# A helical minibinder against an Enterococcaceae transcriptional regulator

The target was a transcriptional regulator from Enterococcaceae, possibly a single domain of it: MAGKLLDDNDLKGLEAEFRKYKQFQINMASIMLDRQWKEEDANFWVKSSNGNSEKALNDVIFKEGNVPYQINALKRQAVKDAFDNLSNELKHIVTKYLWGEYSYLKWPEIAEMEYVSKSTIYEWRYKILETYAYSSGKLV

The starting binder had 82 residues: SAEAEREFQDALRRLLRRSRRRLRREGLPAQVDEVVARMERIALRNKGYALELEADGDETDAAFAQWLDRVIRRVKAKVAAQ

The predicted pose of the binder on its target:
């Protein structure tokens, strides 16, 4: 047995999070739209001509101070960093089966689709999630 | 790009149609015109998040759907407080 640092519960949590790559971006976009809805309510009584440069600065200030936005941004970046460090073979698995239209498949089914053994696909799963564990700070 | 702009406009049309139907179904028919016009205005002022954040059409639809859920909750809360 190779000395593995991640147990089954660790792997389940890392996988659930890694699969949310697109969802992190969706969350960030919806937070920015919802902020504008709230700001219209707050600014209803104040009518002023503000230029696009003030909007851009205000957006940056909001992002830097908004905890939900920053959490999603940090996780999205950690997933991207892990992905960028994967082999081309593992990038293919992630793109097609974790983030793509085949994301409903279970790991044994992914092995069948890719013509590899169950042992091989679970080794690939571990490598993907271990890479994310390092980029996300779960492992140091 | 002209293609990204067209995809955004299509996603916006889908959002506004969905929003009208959903507001009526959720018991908010008196609020439909005001809420939909406000959502359109906000989306147009912030289309950069769809065009500049490299979101594709599916991600734009998802972000709009998630935003609509929040808008409906806020509108319901405001109506209930009256």
């Amino acid at each position: 047995m190779a000395g593995k640092l991640l147990d089954d519960n660790d792997l389940k949590g890392l996988e659930a999070e890694f699969r949310k790559y697109k969802q992190f971006q969706i969350n960030m976009a919806s937070i920015m739209l919802d902020r504008q809805w709230k700001e219209e309510d707050a600014n209803f009584w104040v009518k002023s001509s503000n230029g696009n440069s003030e909007k851009a600065l205000n957006d940056v200030i909001f992002k830097e101070g908004n905890v939900p936005y920053q959490i999603n941004a940090l996780k999205r970046q950690a997933v991207k960093d892990a992905f960028d460090n994967l082999s081309n073979e593992l990038k293919h698995i992630v793109t097609k089966y974790l983030w793509g239209e085949y994301s409903y498949l279970k790991w044994p089914e992914i092995a069948e689709m890719e013509y590899v053994s169950k042992s091989t696909i679970y080794e690939w799963r571990y490598k993907i999630l271990e890479t994310y564990a390092y980029s996300s700070g779960k492992l140091v | 790009s002209a293609e990204a702009e067209r995809e955004f406009q299509d996603a916006l049309r889908r959002l506004l149609r969905r929003s009208r139907r959903r507001l009526r179904r959720e018991g908010l028919p008196a609020q439909v015109d005001e809420v939909v016009a406000r959502m359109e205005r906000i989306a147009l002022r912030n289309k950069g998040y769809a065009l500049e954040l490299e979101a594709d059409g599916d991600e734009t639809d998802a972000a709009f759907a998630q935003w609509l859920d929040r808008v409906i909750r806020r509108v319901k809360a405001k109506v209930a407080a009256q």

The site was helical, running mainly from the target's K22 to D41. It offered hydrophobic surface at I26, M32, L33 and W37, with acids at D34, E40 and D41, and the binder laid its helices 2 and 3 against it. All structures and binding outcomes here came from computation, not measurement.

Each step was made on the reference, the best design up to then, and compared with it. Substituted residues are always the binder's, and their contact partners are the target's unless stated otherwise.

## Along helices 2 and 3

The first step was R70Q, replacing a helix 3 arginine that formed a salt bridge with D34. Checked in silico, it looked like an upgrade, and it became the reference. Q70 still lay against D34, while the binder's L53 reached A29 and its E54 paired with R76. The bridge was evidently dispensable, perhaps because the binder's R74 already served D34.

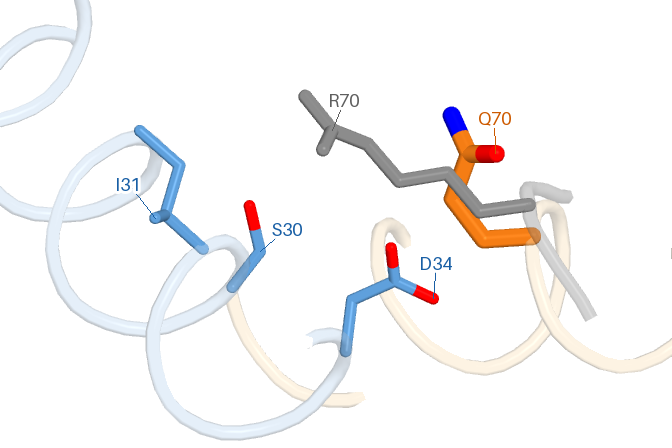
R70Q beside the target's S30, I31 and D34, with the old side chain gray, the new one orange and target residues blue. Throughout, dashed lines are the polar contacts of just the one model drawn; some don't hold up in repeat predictions, and the text doesn't count them.

Y49F removed the hydroxyl from a helix 2 tyrosine resting on M32 and K63. Basically, it left predicted binding as it was, and the reference stood. F49 kept both contacts, suggesting that the ring did most of the work.

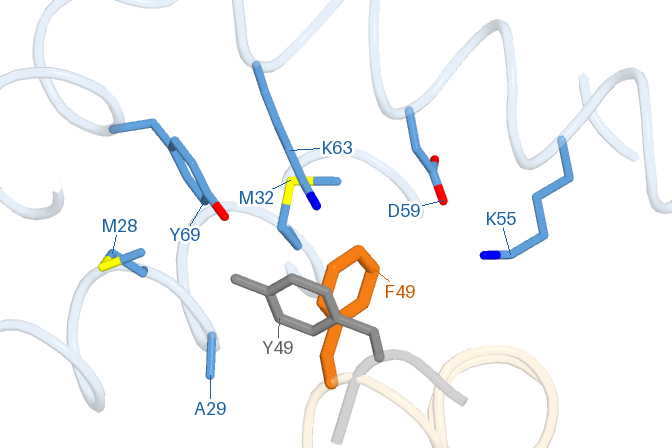
Y49F with the target's M32, K63 and neighbouring residues.

Next came Q9R, P29E, D58F and Q66R together. Of the old residues only Q66 touched the target steadily, hydrogen bonding to Q23, N27 and S30. The modelled grip loosened greatly, and the set was dropped. F58 met Q25 and A29, and R66 kept N27 and S30, but the binder's L53 lost A29 and its E54 lost R76. The phenylalanine may have displaced that end of the binder, though no substitution could be blamed individually.

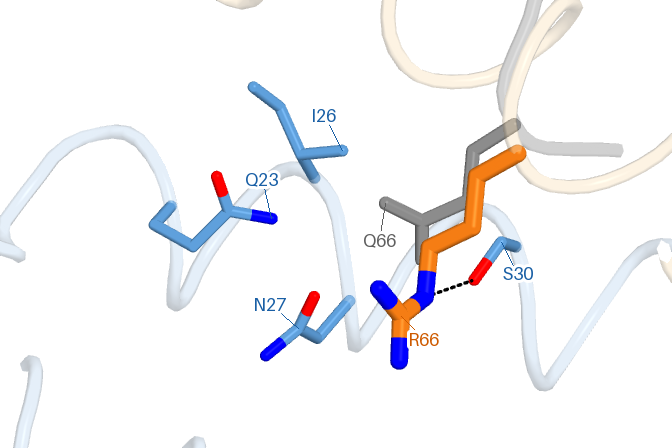
Q66R with the target's Q23, I26, N27 and S30.

N46H changed a helix 2 asparagine that only grazed L33, Q36 and K55. Predicted target engagement was comparable to the reference, which was retained. H46 settled against A29 and L33, but the same L53 and E54 contacts disappeared, so gains and losses may have cancelled.

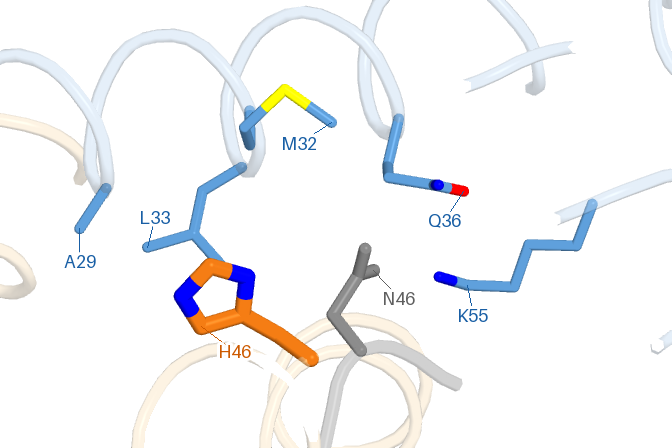
N46H among the target's A29, M32, L33, Q36 and K55.

I42F and R74E changed both helices at once. I42 had nestled against Q36, W37 and E40, and R74 had paired with D34 while lying along the target's K38. Computed binding fell sharply, and the pair was discarded. No reliable pose emerged. A bulky ring might not have fitted the isoleucine's niche, and a glutamate might have repelled D34, but these effects were not separated.

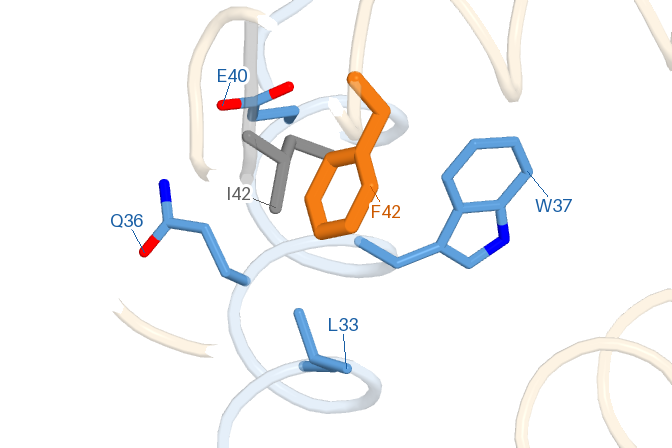
I42F with the target's L33, Q36, W37 and E40.

## The loop and the face between the target's K22 and W37

A55L and E59Q altered a loop alanine with no steady contact and a helix 3 glutamate that brushed K22 and I26. In silico the pair looked like an upgrade, and it became the reference. L55 covered Q25, while Q59 lay on K22 and I26 and hydrogen bonded to Q25 and the K22 backbone. The binder's L53 shifted onto M28 and R76, its backbone bonding to Q25. This end seemed better seated, with the credit belonging to the pair.

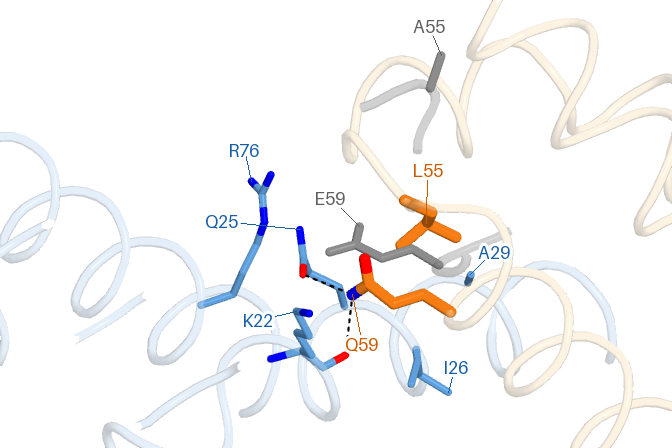
E59Q and A55L with the target's K22, Q25, I26, A29 and R76.

N46L, A50M, Q66R and W67F followed. N46 now touched L33 and bonded to Q36, A50 had no steady partner, Q66 bonded to Q23, N27 and S30, and W67 lay on L33 and D34, bonding to the L33 backbone. In essence, the set boosted predicted binding, and all four were carried forward. L46 spanned M32, L33 and Q36, M50 reached A29, and F67 sat against L33 and W37, while R66 bonded only to N27. Broader hydrophobic packing plausibly outweighed the lost hydrogen bonds. Q66R had now appeared in both a losing and a winning set, so neither revealed its own effect.

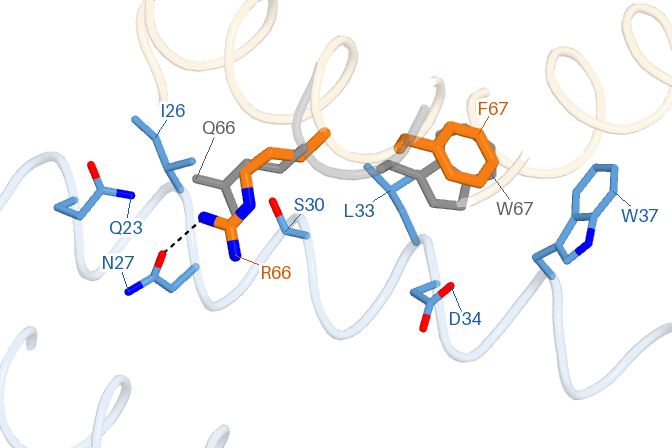
Q66R and W67F along the target's N27, S30, L33, D34 and W37.

V75K put a charge in place of a helix 3 valine touching W37. The modelled grip stayed about as it was, as did the reference. K75 still met W37, presumably through the hydrocarbon part of its side chain.

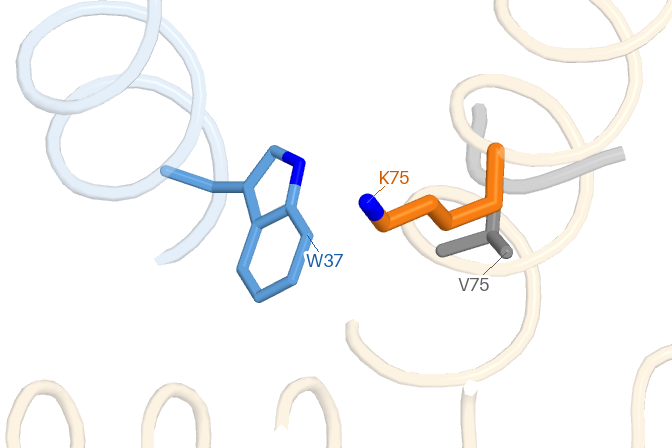
V75K beside the target's W37.

Q59A trimmed away the glutamine that bonded to Q25 and the K22 backbone. Computed engagement was comparable, and Q59 stayed. A59 still touched K22 and I26, and the binder's E54 found Q25 and K80. The glutamine's hydrogen bonds were apparently either minor or replaceable.

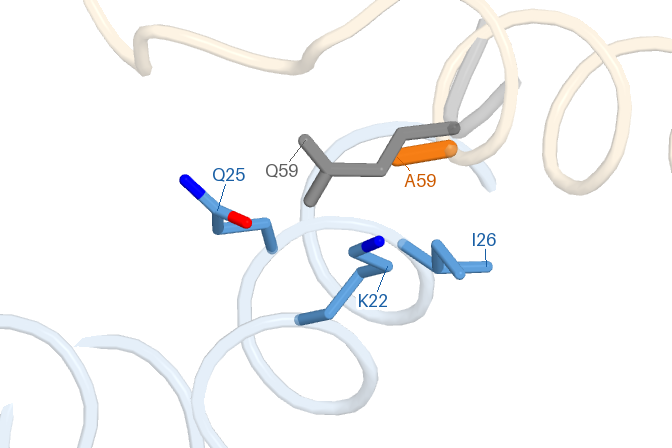
Q59A with the target's K22, Q25 and I26.

## Around the target's E40, I26 and L33

R38E, M39I, R45W and Q59D were made together. The binder's R38 had paired with E40 and D41 and bonded to the W37 backbone, and M39 had leaned on W37. R45 had engaged Q36 and E40 near the target's K55, and Q59 had its contacts with K22, Q25 and I26. Predicted binding dropped steeply, and none was kept. The variant had no trustworthy pose. Turning R38 into an acid opposite E40 and D41 was a natural suspect, but the others could have contributed.

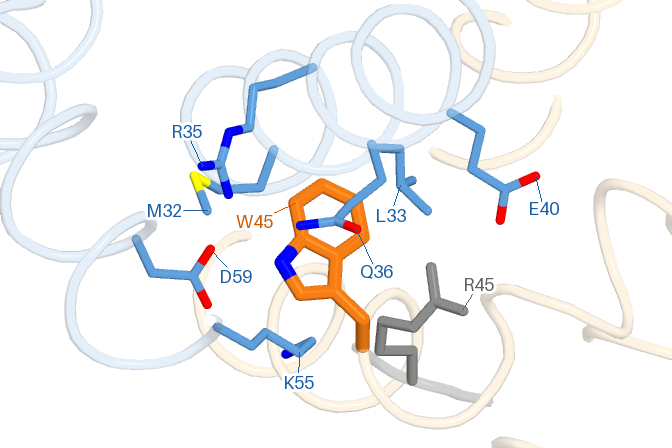
R45W, laid onto the earlier design's pose, near the target's Q36, E40 and K55.

A62S and V71A changed helix 3 residues touching I26 and W37, respectively. Checked in silico, they looked like a wash and were not adopted. Each kept its partner, so small side chains seemed sufficient at both positions.

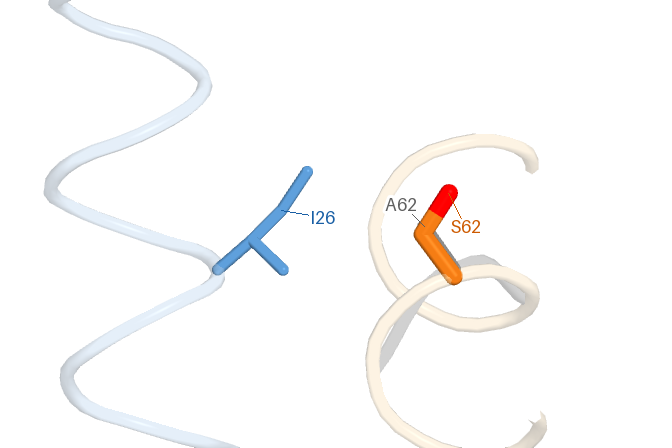
A62S beside the target's I26.

Q59E and A62L both changed residues resting on I26, the glutamine also bonding to K22 and Q25. Their net effect was to reduce predicted binding, and the reference stood. Both still touched I26, but E59 lacked the hydrogen bonds, and the binder's D56 and L53 lost polar links to K22 and R76. Since alanine had been tolerated at 59, its missing bonds were an unlikely explanation alone. An acid beside I26, or crowding by leucine, may have unsettled this end.

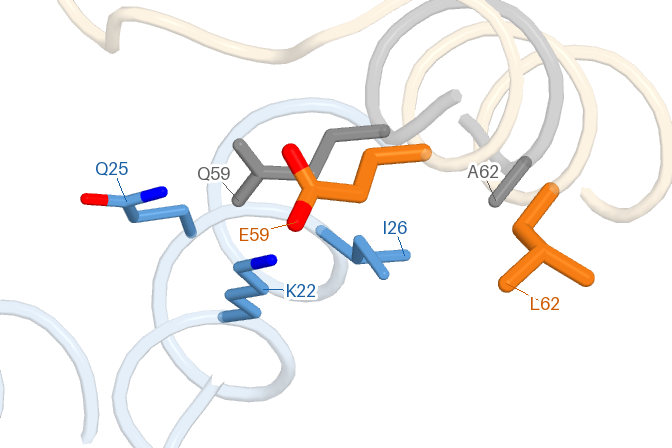
Q59E and A62L with the target's K22, Q25 and I26.

F64D replaced a helix 3 phenylalanine that lay against L33. The modelled grip was greatly loosened, and the substitution was rejected. The binder could no longer be placed with confidence. A carboxylate probably suited this hydrophobic spot poorly, and the ring may also have supported the binder's own core.

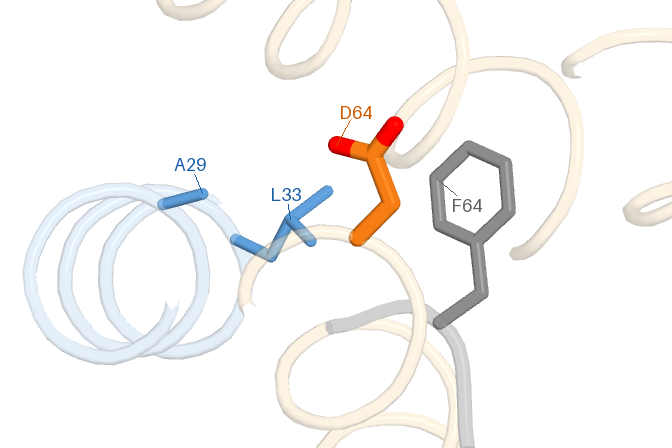
F64D, laid onto the earlier design's pose, with the target's A29 and L33.

## The target's W37 and its polar surroundings

V71I slightly enlarged a side chain resting on W37. Predicted engagement matched the reference, which kept its valine. I71 touched the same tryptophan and, with alanine also tolerated, size seemed to matter little within this range.

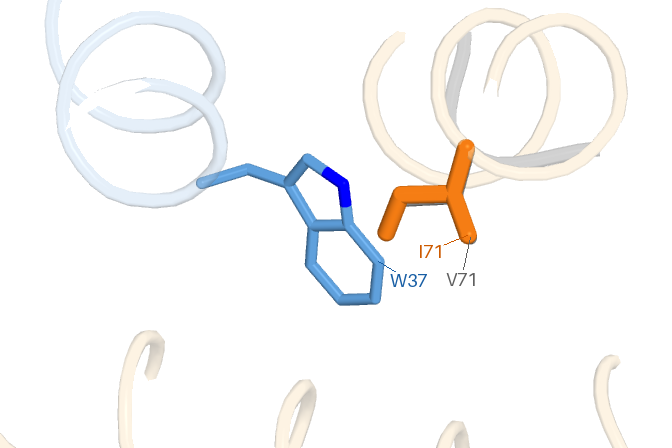
V71I beside the target's W37.

L46Y exchanged the leucine spanning M32, L33 and Q36 for an aromatic residue. Computed binding was, tentatively, unchanged, and leucine stayed. Y46 kept those partners and added hydrogen bonds to Q36 and the target's D59. The contacts did not explain why this brought no gain.

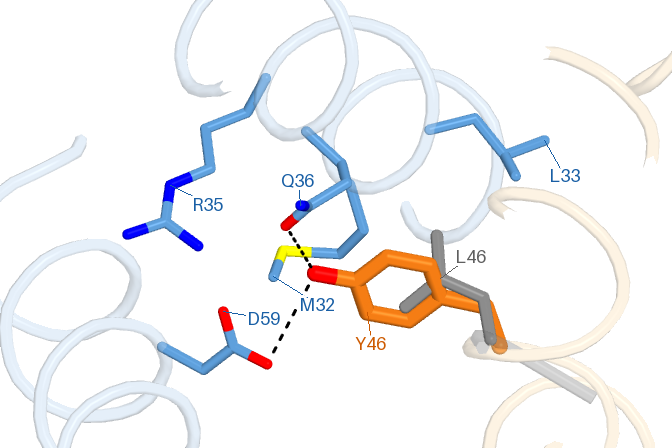
L46Y with the target's M32, L33, R35, Q36 and D59.

A43Y and R74L changed a helix 2 alanine that skimmed L33 and the arginine that paired with D34 and lay along W37 and K38. In silico this looked like a downgrade, and it was set aside. Y43 found no new partner, L74 only brushed W37, and the binder's F64 came off L33. Both variants lacking R74 had now fared worse, which hinted that its salt bridge mattered, though each carried another substitution.

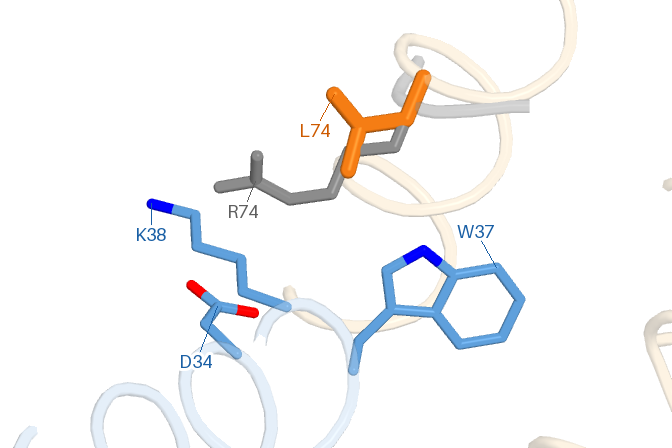
R74L with the target's D34, W37 and K38.

R66I replaced the arginine bonded to N27. It basically left predicted binding where it was, and the reference held. I66 rested on S30 instead, suggesting that the N27 bond was not essential.

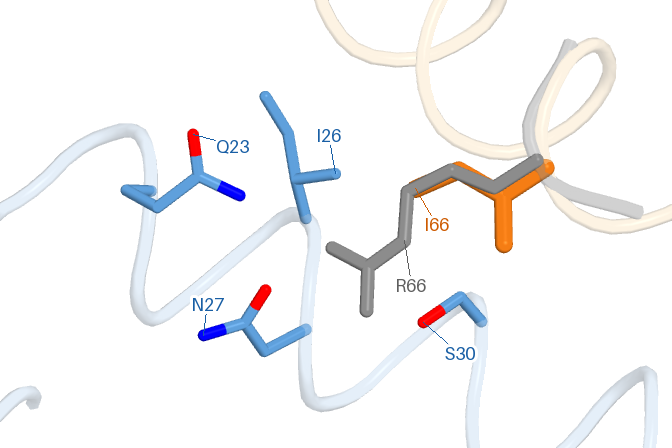
R66I with the target's Q23, I26, N27 and S30.

R45Q and R66Y removed two arginines, one engaging Q36, E40 and K55, the other N27. The modelled grip remained much the same, and the pair was not adopted. Q45 kept the Q36 bond and Y66 lay on S30. Relief from like charge at the target's K55 may have offset the lost E40 bridge.

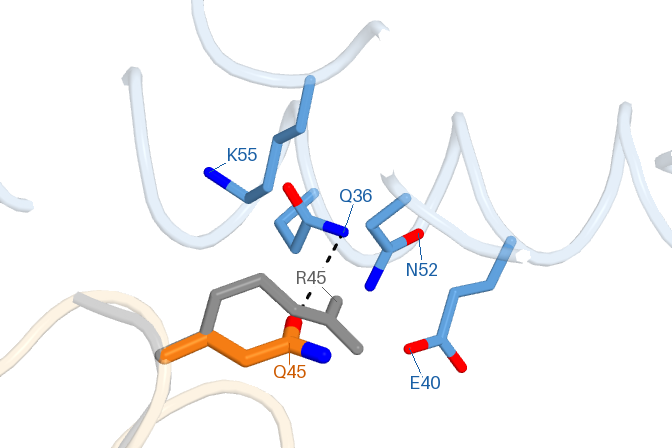
R45Q with the target's Q36, E40, N52 and K55.

## The whole interface

The best design carried N46L, A50M, A55L, E59Q, Q66R, W67F and R70Q, and was predicted to bind far better than the start, with a confidently modelled interface.

Its sequence was: SAEAEREFQDALRRLLRRSRRRLRREGLPAQVDEVVARMERIALRLKGYMLELELDGDQTDAAFARFLDQVIRRVKAKVAAQ

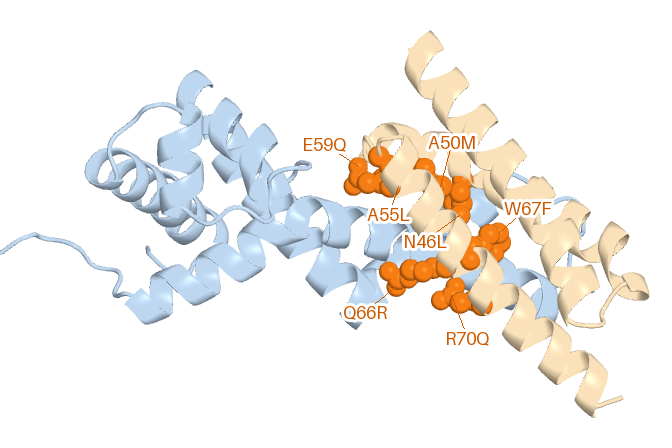
The final complex, with the target pale blue, the binder pale orange and side chains that differ from the start as orange spheres.

The predictions favored hydrophobic cover over the target's A29, M32, L33 and W37, supplied by the binder's M39, I42, L46, M50, F64 and F67, with an aromatic ring at 49. F64 had the most direct evidence, since aspartate there was enough for a large predicted loss. Near the target's Q25 and I26, they favored leucine at binder position 55 together with a neutral residue at 59, and a small one at 62.

Against the target's acids, they favored keeping the binder's R38 opposite E40 and D41, and its R74 opposite D34, although neither was tested alone. Neutral glutamine was preferred to arginine at binder position 70, while 45, 66, 71 and 75 accepted some variation.

The clearest thing to avoid was charge at binder position 64. On the weaker evidence of combined substitutions, the predictions also argued against acids at 38, 59 and 74, and added bulk at 42, 43, 58 and 62. Extra hydrogen bonds were no guarantee of better predicted binding.